# Editing a minibinder against a TetR-family regulator

The target is a TetR-family transcriptional regulator from Micromonospora, or possibly one domain of it.

Target sequence: MSTSSVATGPLRRVPVQGRSVARVQRMLDACADLVDEVGYDGLTTTLLAERAEVAIGSVYQFFPDKRAIVQAVTLRNMEAYLQRLSRRFEREEFAHWSDAVDAGIDEYISMHRTVPGFRTLHFGDVVDLRLLDETRDNNSVIAEQLTRVLVERFTELDPVKLRFALEIAVEAADSLIKLAFRRDTDGDERVLREARTLVREYLHSHVDG

The binder is a helical miniprotein of 72 residues.

Starting design: MDLEEAVKKFREAAEKDLEKTKEFLKKLRKKIQEKEESNDGSDEDDELLEELRIYFIVLFQLFQSAVQKRRQ

Computed backbone of the complex, before any changes:
Amino acid sequence: MSTSSVATGPLRRVPVQGRSVARVQRMLDACADLVDEVGYDGLTTTLLAERAEVAIGSVYQFFPDKRAIVQAVTLRNMEAYLQRLSRRFEREEFAHWSDAVDAGIDEYISMHRTVPGFRTLHFGDVVDLRLLDETRDNNSVIAEQLTRVLVERFTELDPVKLRFALEIAVEAADSLIKLAFRRDTDGDERVLREARTLVREYLHSHVDG
Amino acid sequence: MDLEEAVKKFREAAEKDLEKTKEFLKKLRKKIQEKEESNDGSDEDDELLEELRIYFIVLFQLFQSAVQKRRQ
């Protein structure tokens, strides 16, 4: 494995070492699985160390407490969602901007169904709302990225109107998708259909008008 | 340097200058994004990129913890 140091600021070299990274990956994966099994309140660093097959001291070397581990898993999950969205928009062509919005909803629902810890961690007060940017909540960052992608592809859209409408729509979709997965671990299909309808109708009324 | 060593040095740097460590993290995130865009899809590129993401995630949480302690 070739290591390339990316160093700026106070750390002049940032080498990548596979062994320590692998231990952290096991910790994050163990955390994601455990929160689905026992919830945040049931999670302990002792249980995590046991599941991840690492020494407890190794856990504390990287994470001061269980909240930090959960935030790390959540950040990983949110970055994964944004990357899935970006890749999907690169690979697919959409006849209408609303089809692209539907695809974004599909990816978000897929994250709830398939990514360990995503459903459980997303619902509580545990997750810091400002993981992606210190000055804005996570849903506002998502709405901004969606706006940027859409206006690049659909030049008829007004970026100011779209940004605000998407901020509202993302909050609404997030809330309703949470409800769907609270009712059914695979997502209550009736609630999911209503979430899509509500977002589509809202955006149509505020973006096309 | 391994991740354990980098964590120790990052903690020390964060105690001295939170704004400088914040700027370092911003630059690191940007470098990761640039590498994602140029990723050739090879297993080696994907593995390196994932290791960089883990590195960022760990350091970011240490930064956030340091910010919270400062506010107390």

The site is mostly helical. On the target, V21, V24, F62, A72 and L75 offer hydrophobic surface, alongside polar R23, Q25, Q61 and Q83. The binder meets it mainly with helices 1 and 3.

All structures and outcomes here are computed, with designs judged at their modelled interfaces, and none is measured. Each trial edits the template, meaning the best design up to that point, and is compared with it.

## Trial 1: N39->F

Binder N39 lies in a loop and has no consistent contact with the target. With phenylalanine there, the design is predicted to bind better and becomes the template. F39 grazes target R87, and the pose shifts. An aromatic ring can lie against an arginine, but this contact is light, so the repositioning may matter as much.

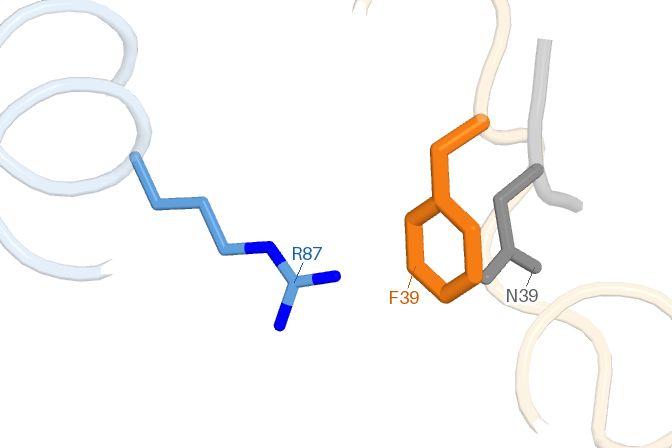
N39->F beside target R87, with the old side chain gray, the new one orange and target residues blue. Here and below, any dashes link polar atoms that lie close in one sampled model; the text goes by what most predictions agree on, which may be fewer bonds.

## Trial 2: E4->D

In helix 1, binder E4 forms a salt bridge with target R23 and rests against target Q61 and F62. Shortening it leaves predicted binding about the same, and the template stays. D4 keeps the salt bridge and trades the packing for hydrogen bonds to target S20 and Q61. Elsewhere, binder Q64 gains a hydrogen bond to target Q71, while binder Q61 loses touch with target Q71 and A72. These exchanges appear to balance.

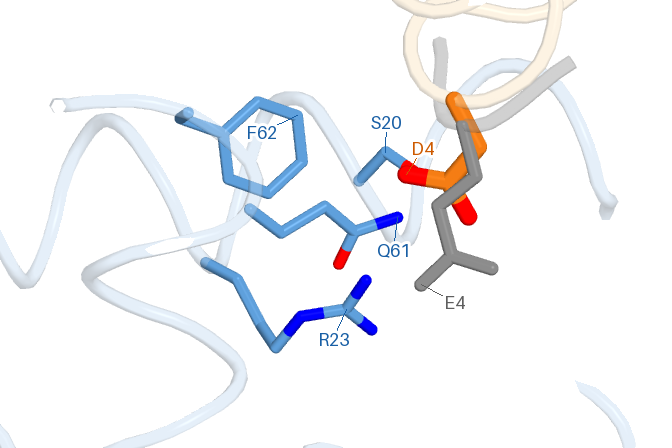
E4->D with target S20, R23, Q61 and F62.

## Trial 3: L52->V and Y55->F

Both edits fall in helix 3, where binder L52 has no stable target contact and Y55 leans on target V21. The pair is predicted to bind worse and is dropped. In a shifted pose, V52 brushes target L11 and F55 lies against target V14, P15 and V16. Binder L3, F56 and Q61 lose their contacts with target V21, L75 and A68, respectively. The new packing may not repay those losses, though neither edit can be blamed alone.

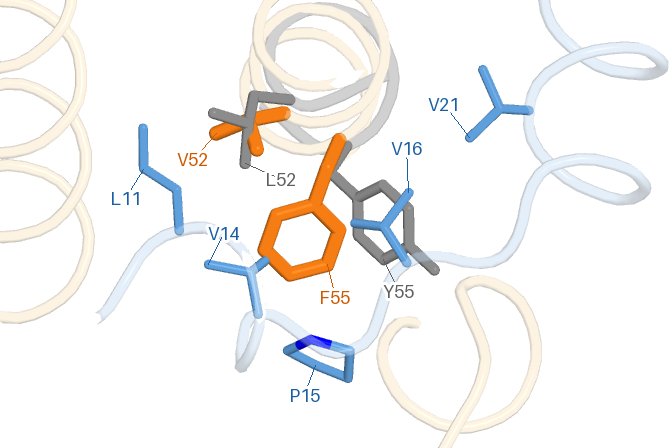
L52->V and Y55->F with target L11, V14, P15, V16 and V21.

## Trial 4: Y55->W and Q61->M

Binder Y55 contacts target V21, while binder Q61, further along helix 3, sits against target F63, A68, Q71 and A72. Together the edits are predicted to bind better, and both enter the template. W55 only skims V21, M61 covers A68, Q71 and A72, and binder E4 gains a hydrogen bond to target Q61. Methionine plausibly suits this largely nonpolar patch better than an amide does, but the trial cannot divide the credit.

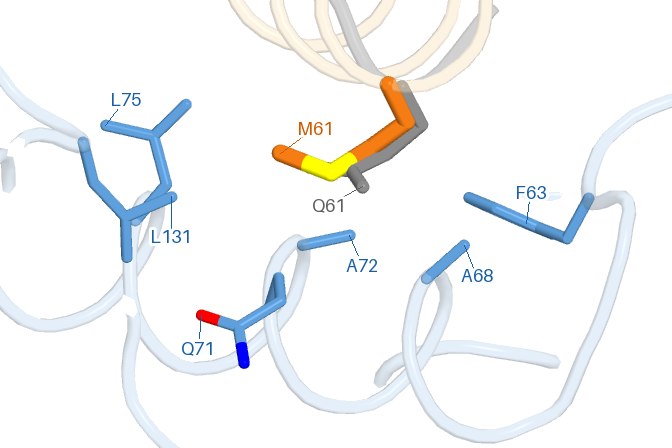
Q61->M with target F63, A68, Q71, A72, L75 and L131.

## Trial 5: I54->T

Binder I54, in helix 3, nestles against target V21, V24 and Q25. Threonine makes little difference to predicted binding and is not kept. T54 still contacts both valines and hydrogen-bonds to Q25, while binder L3 loses target V21. The hydroxyl's bond may offset the smaller hydrophobic surface.

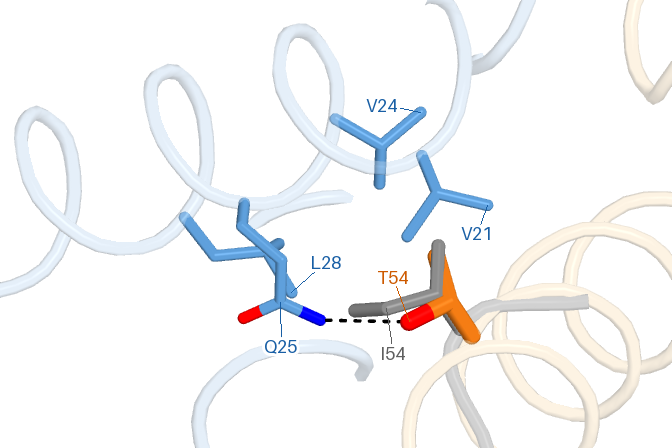
I54->T with target V21, V24, Q25 and L28.

## Trial 6: L3->W and V58->W

Binder L3, in helix 1, touches target S20, V21 and F62, and binder V58, in helix 3, touches target V24 and F62. The double tryptophan design is predicted to bind far worse and is discarded. Its placement on the target is too uncertain for contacts to be read. Two bulky rings probably overcrowd the area around F62, although either might be responsible alone.

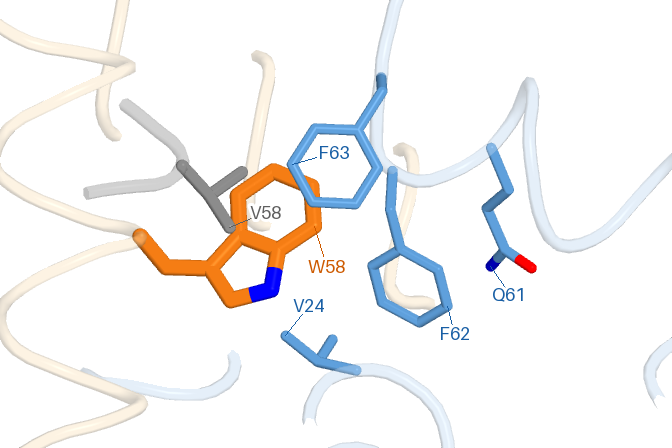
V58->W with target V24, Q61, F62 and F63.

## Trial 7: F56->Y

The ring of binder F56, in helix 3, lies on target L75. Adding a hydroxyl is predicted to leave binding essentially unchanged, so F56 stays. Y56 contacts target L132 instead, and exchanging one leucine partner for another seems an even trade.

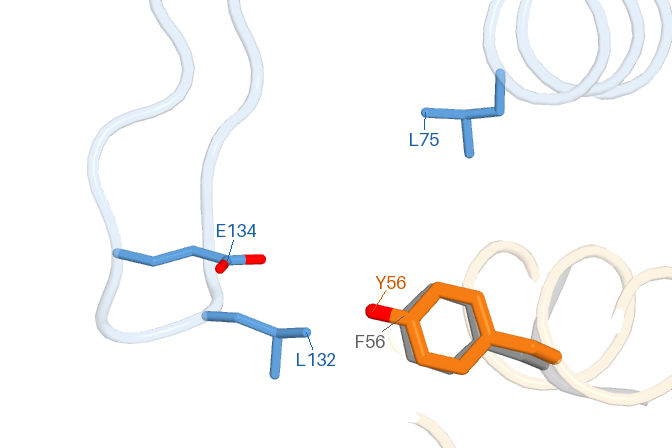
F56->Y with target L75, L132 and E134.

## Trial 8: M61->A

Binder M61 spans target A68, Q71 and A72. Cut back to alanine, the design is predicted to bind worse, and the template keeps methionine. A61 retains only a faint contact with A68. This suggests that the position needs enough length to cover the patch, though it does not settle whether methionine beats glutamine.

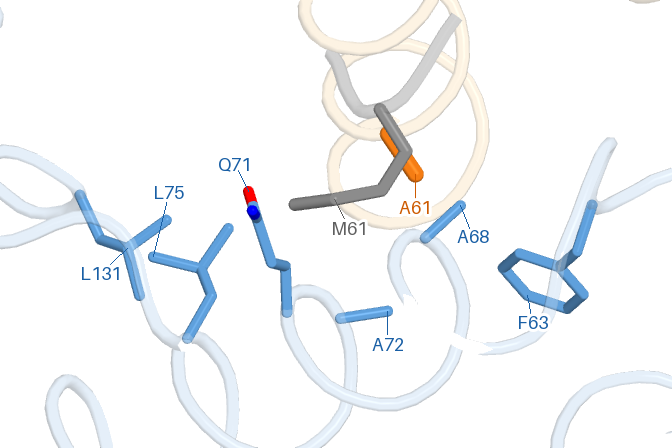
M61->A with target F63, A68, Q71, A72, L75 and L131.

## Trial 9: V7->I

Binder V7, in helix 1, rests on target F62. The isoleucine variant is predicted to bind worse and is set aside. I7 still contacts F62, binder L3 loses target V21, and binder R29 gains a hydrogen bond to the backbone of target L132. These contacts do not clearly explain the result, since the same L3 loss accompanies a neutral outcome in trial 5.

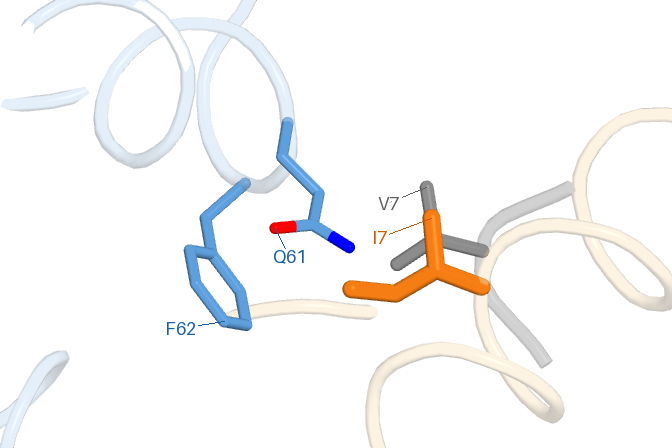
V7->I with target Q61 and F62.

## Trial 10: D43->T and E50->F

Early in helix 3, binder D43 lightly touches target P15, and E50 hydrogen-bonds to target Q25. Predicted binding holds roughly level, and neither edit is adopted. T43 has no lasting contact, while F50 lies against target V21 and Q25 and binder I54 loses Q25. The ring's packing may make up for the lost hydrogen bond.

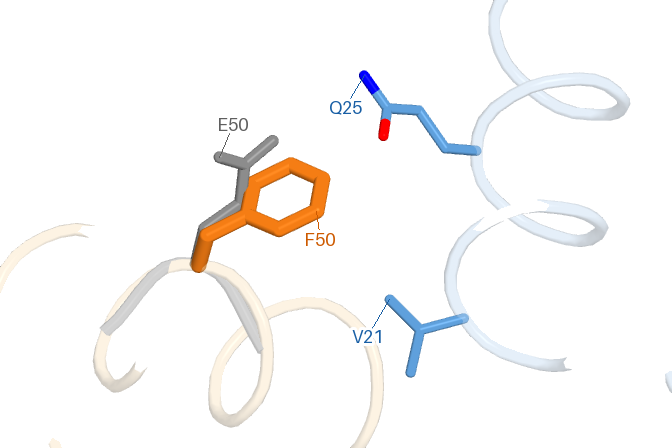
E50->F with target V21 and Q25, the old binder laid onto the new pose.

## Trial 11: I54->Q and I57->M

These helix 3 isoleucines meet different target helices: binder I54 contacts V21, V24 and Q25, and binder I57 contacts A72, L75 and R76. Replacing both gives a design predicted to bind far worse, so both isoleucines stay. The pose shifts, Q54 loses target V24, and M57 exchanges target A72 for L28. Compact, branched side chains may seat this helix better than long, flexible ones. That would fit the tolerance of T54, but neither edit is isolated here.

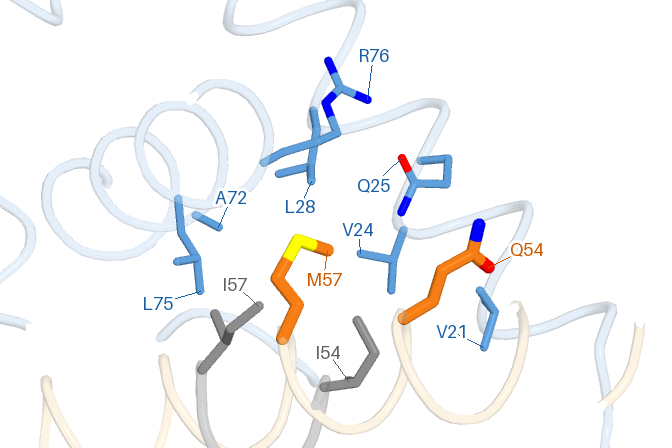
I54->Q and I57->M with target V21, V24, Q25, L28, A72, L75 and R76.

## Trial 12: E50->D and S65->Y

Binder E50 hydrogen-bonds to target Q25, and S65, late in helix 3, just reaches target P64. The prediction shows no real change in binding, and the template stands. D50 only grazes target Q17 and Q25, while Y65 settles against P64. A lost bond and a new ring contact may cancel, or both may matter little.

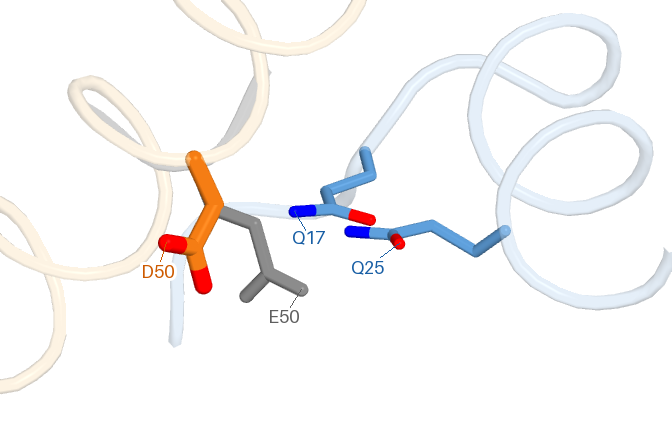
E50->D with target Q17 and Q25.

## Trial 13: R11->H

From helix 1, binder R11 hydrogen-bonds to the backbone of target Y60 and Q61. With histidine, the design is predicted to bind worse, so arginine remains. H11 makes no persistent contact, and the pose shifts. Histidine is probably too short to reach the backbone carbonyls to which arginine can donate.

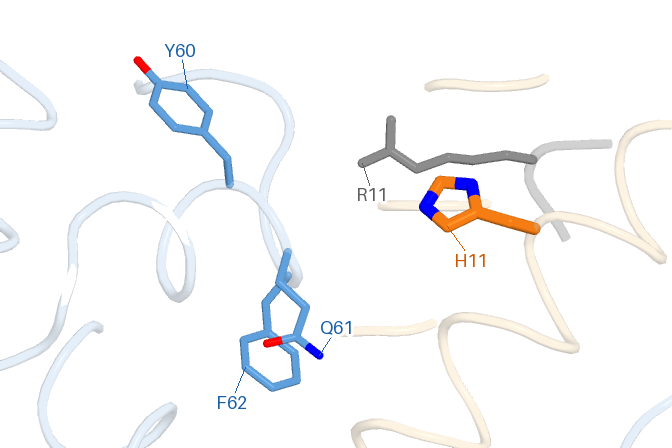
R11->H with target Y60, Q61 and F62.

## Trial 14: F60->W

Binder F60, in helix 3, sits against target L131. The larger ring is predicted to bind worse and is not carried forward. W60 contacts target L75 and D133 and hydrogen-bonds to the L131 backbone. However, the pose shifts, and binder R53 ends up near target R87, another positive charge. The added bulk may force a less favorable placement that outweighs the new contacts.

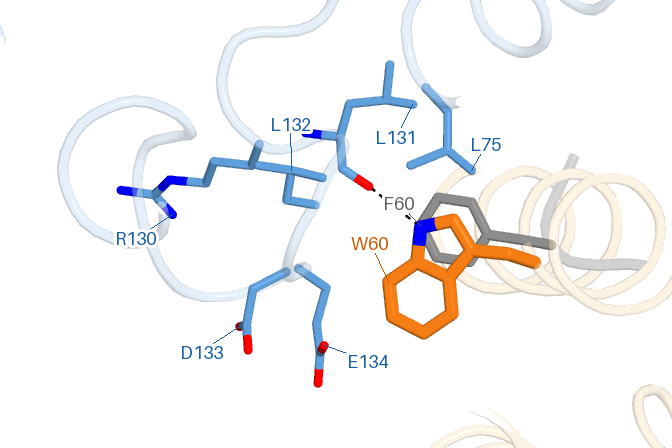
F60->W with target L75 and R130 through E134.

## Trial 15: L62->W

Binder L62, in helix 3, makes only glancing contact with target F62 and P64. The tryptophan design is predicted to bind better and becomes the template. W62 lies against target F62, F63 and P64 and hydrogen-bonds to the F62 backbone. Binder V58 and S65 gain contact with target F63 and P64, respectively, although L3 and V7 lose some packing. The indole likely fills underused space while its NH finds a backbone partner.

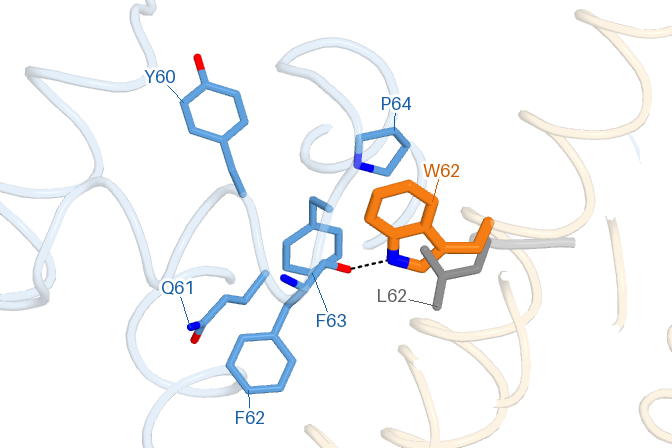
L62->W with target Y60, Q61, F62, F63 and P64.

## Trial 16: F60->M

In this template, binder F60 contacts target L129 and L132. Methionine is predicted to bind about as well, and F60 is retained. M60 touches target V127, L131 and L132, and binder M61 also reaches V127. A flexible hydrophobic chain apparently substitutes for the ring without the disruption seen with tryptophan.

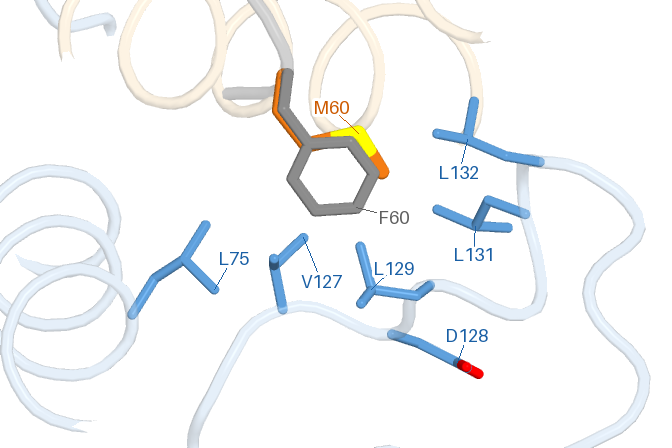
F60->M with target L75, V127, D128, L129, L131 and L132.

## The final design

The best design comes from trial 15 and carries N39->F, Y55->W, Q61->M and L62->W. It is predicted to bind far better than the start, with a confidently modelled interface.

Final sequence: MDLEEAVKKFREAAEKDLEKTKEFLKKLRKKIQEKEESFDGSDEDDELLEELRIWFIVLFMWFQSAVQKRRQ

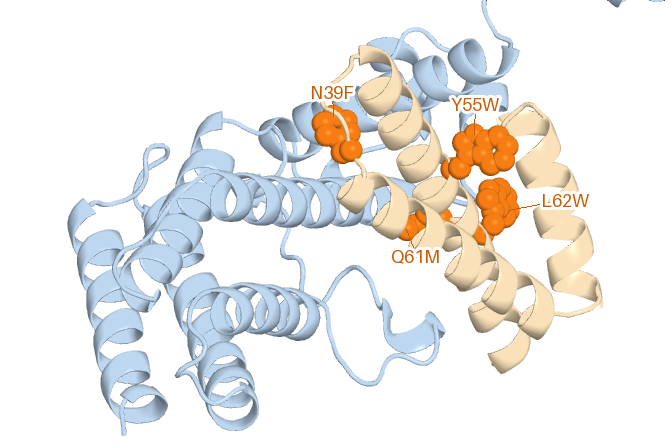
The whole final complex, with the target pale blue, the binder pale orange and side chains that differ from the start as orange spheres.

## What this target wants

The predictions favor a largely hydrophobic face on binder helix 3. Binder I54 and V58 cover target V21, V24 and F62, while I57 meets target A72, L75 and R76. Compact, branched residues are the best-supported choices here, with threonine tolerated at 54. Binder position 61 favors a long side chain such as methionine across target A68, Q71 and A72, and position 62 favors tryptophan against target F62 through P64. Facing the target's leucines, binder position 56 accepts phenylalanine or tyrosine, and 60 accepts phenylalanine or methionine.

Away from that face, the models favor phenylalanine at binder position 39, near target R87, and accept either acid at 4, opposite target R23. Arginine is preferred to histidine at 11, although its backbone bonds are not among the final contacts. Binder position 50 appears permissive, and the separate value of W55 remains unknown.

The predictions discourage alanine at binder position 61 and extra bulk at 7 or 60. They also disfavor L52->V with Y55->F and, most strongly, L3->W with V58->W and I54->Q with I57->M. Larger rings fare best where the original residue makes little contact, and additional contacts alone do not assure better predicted binding.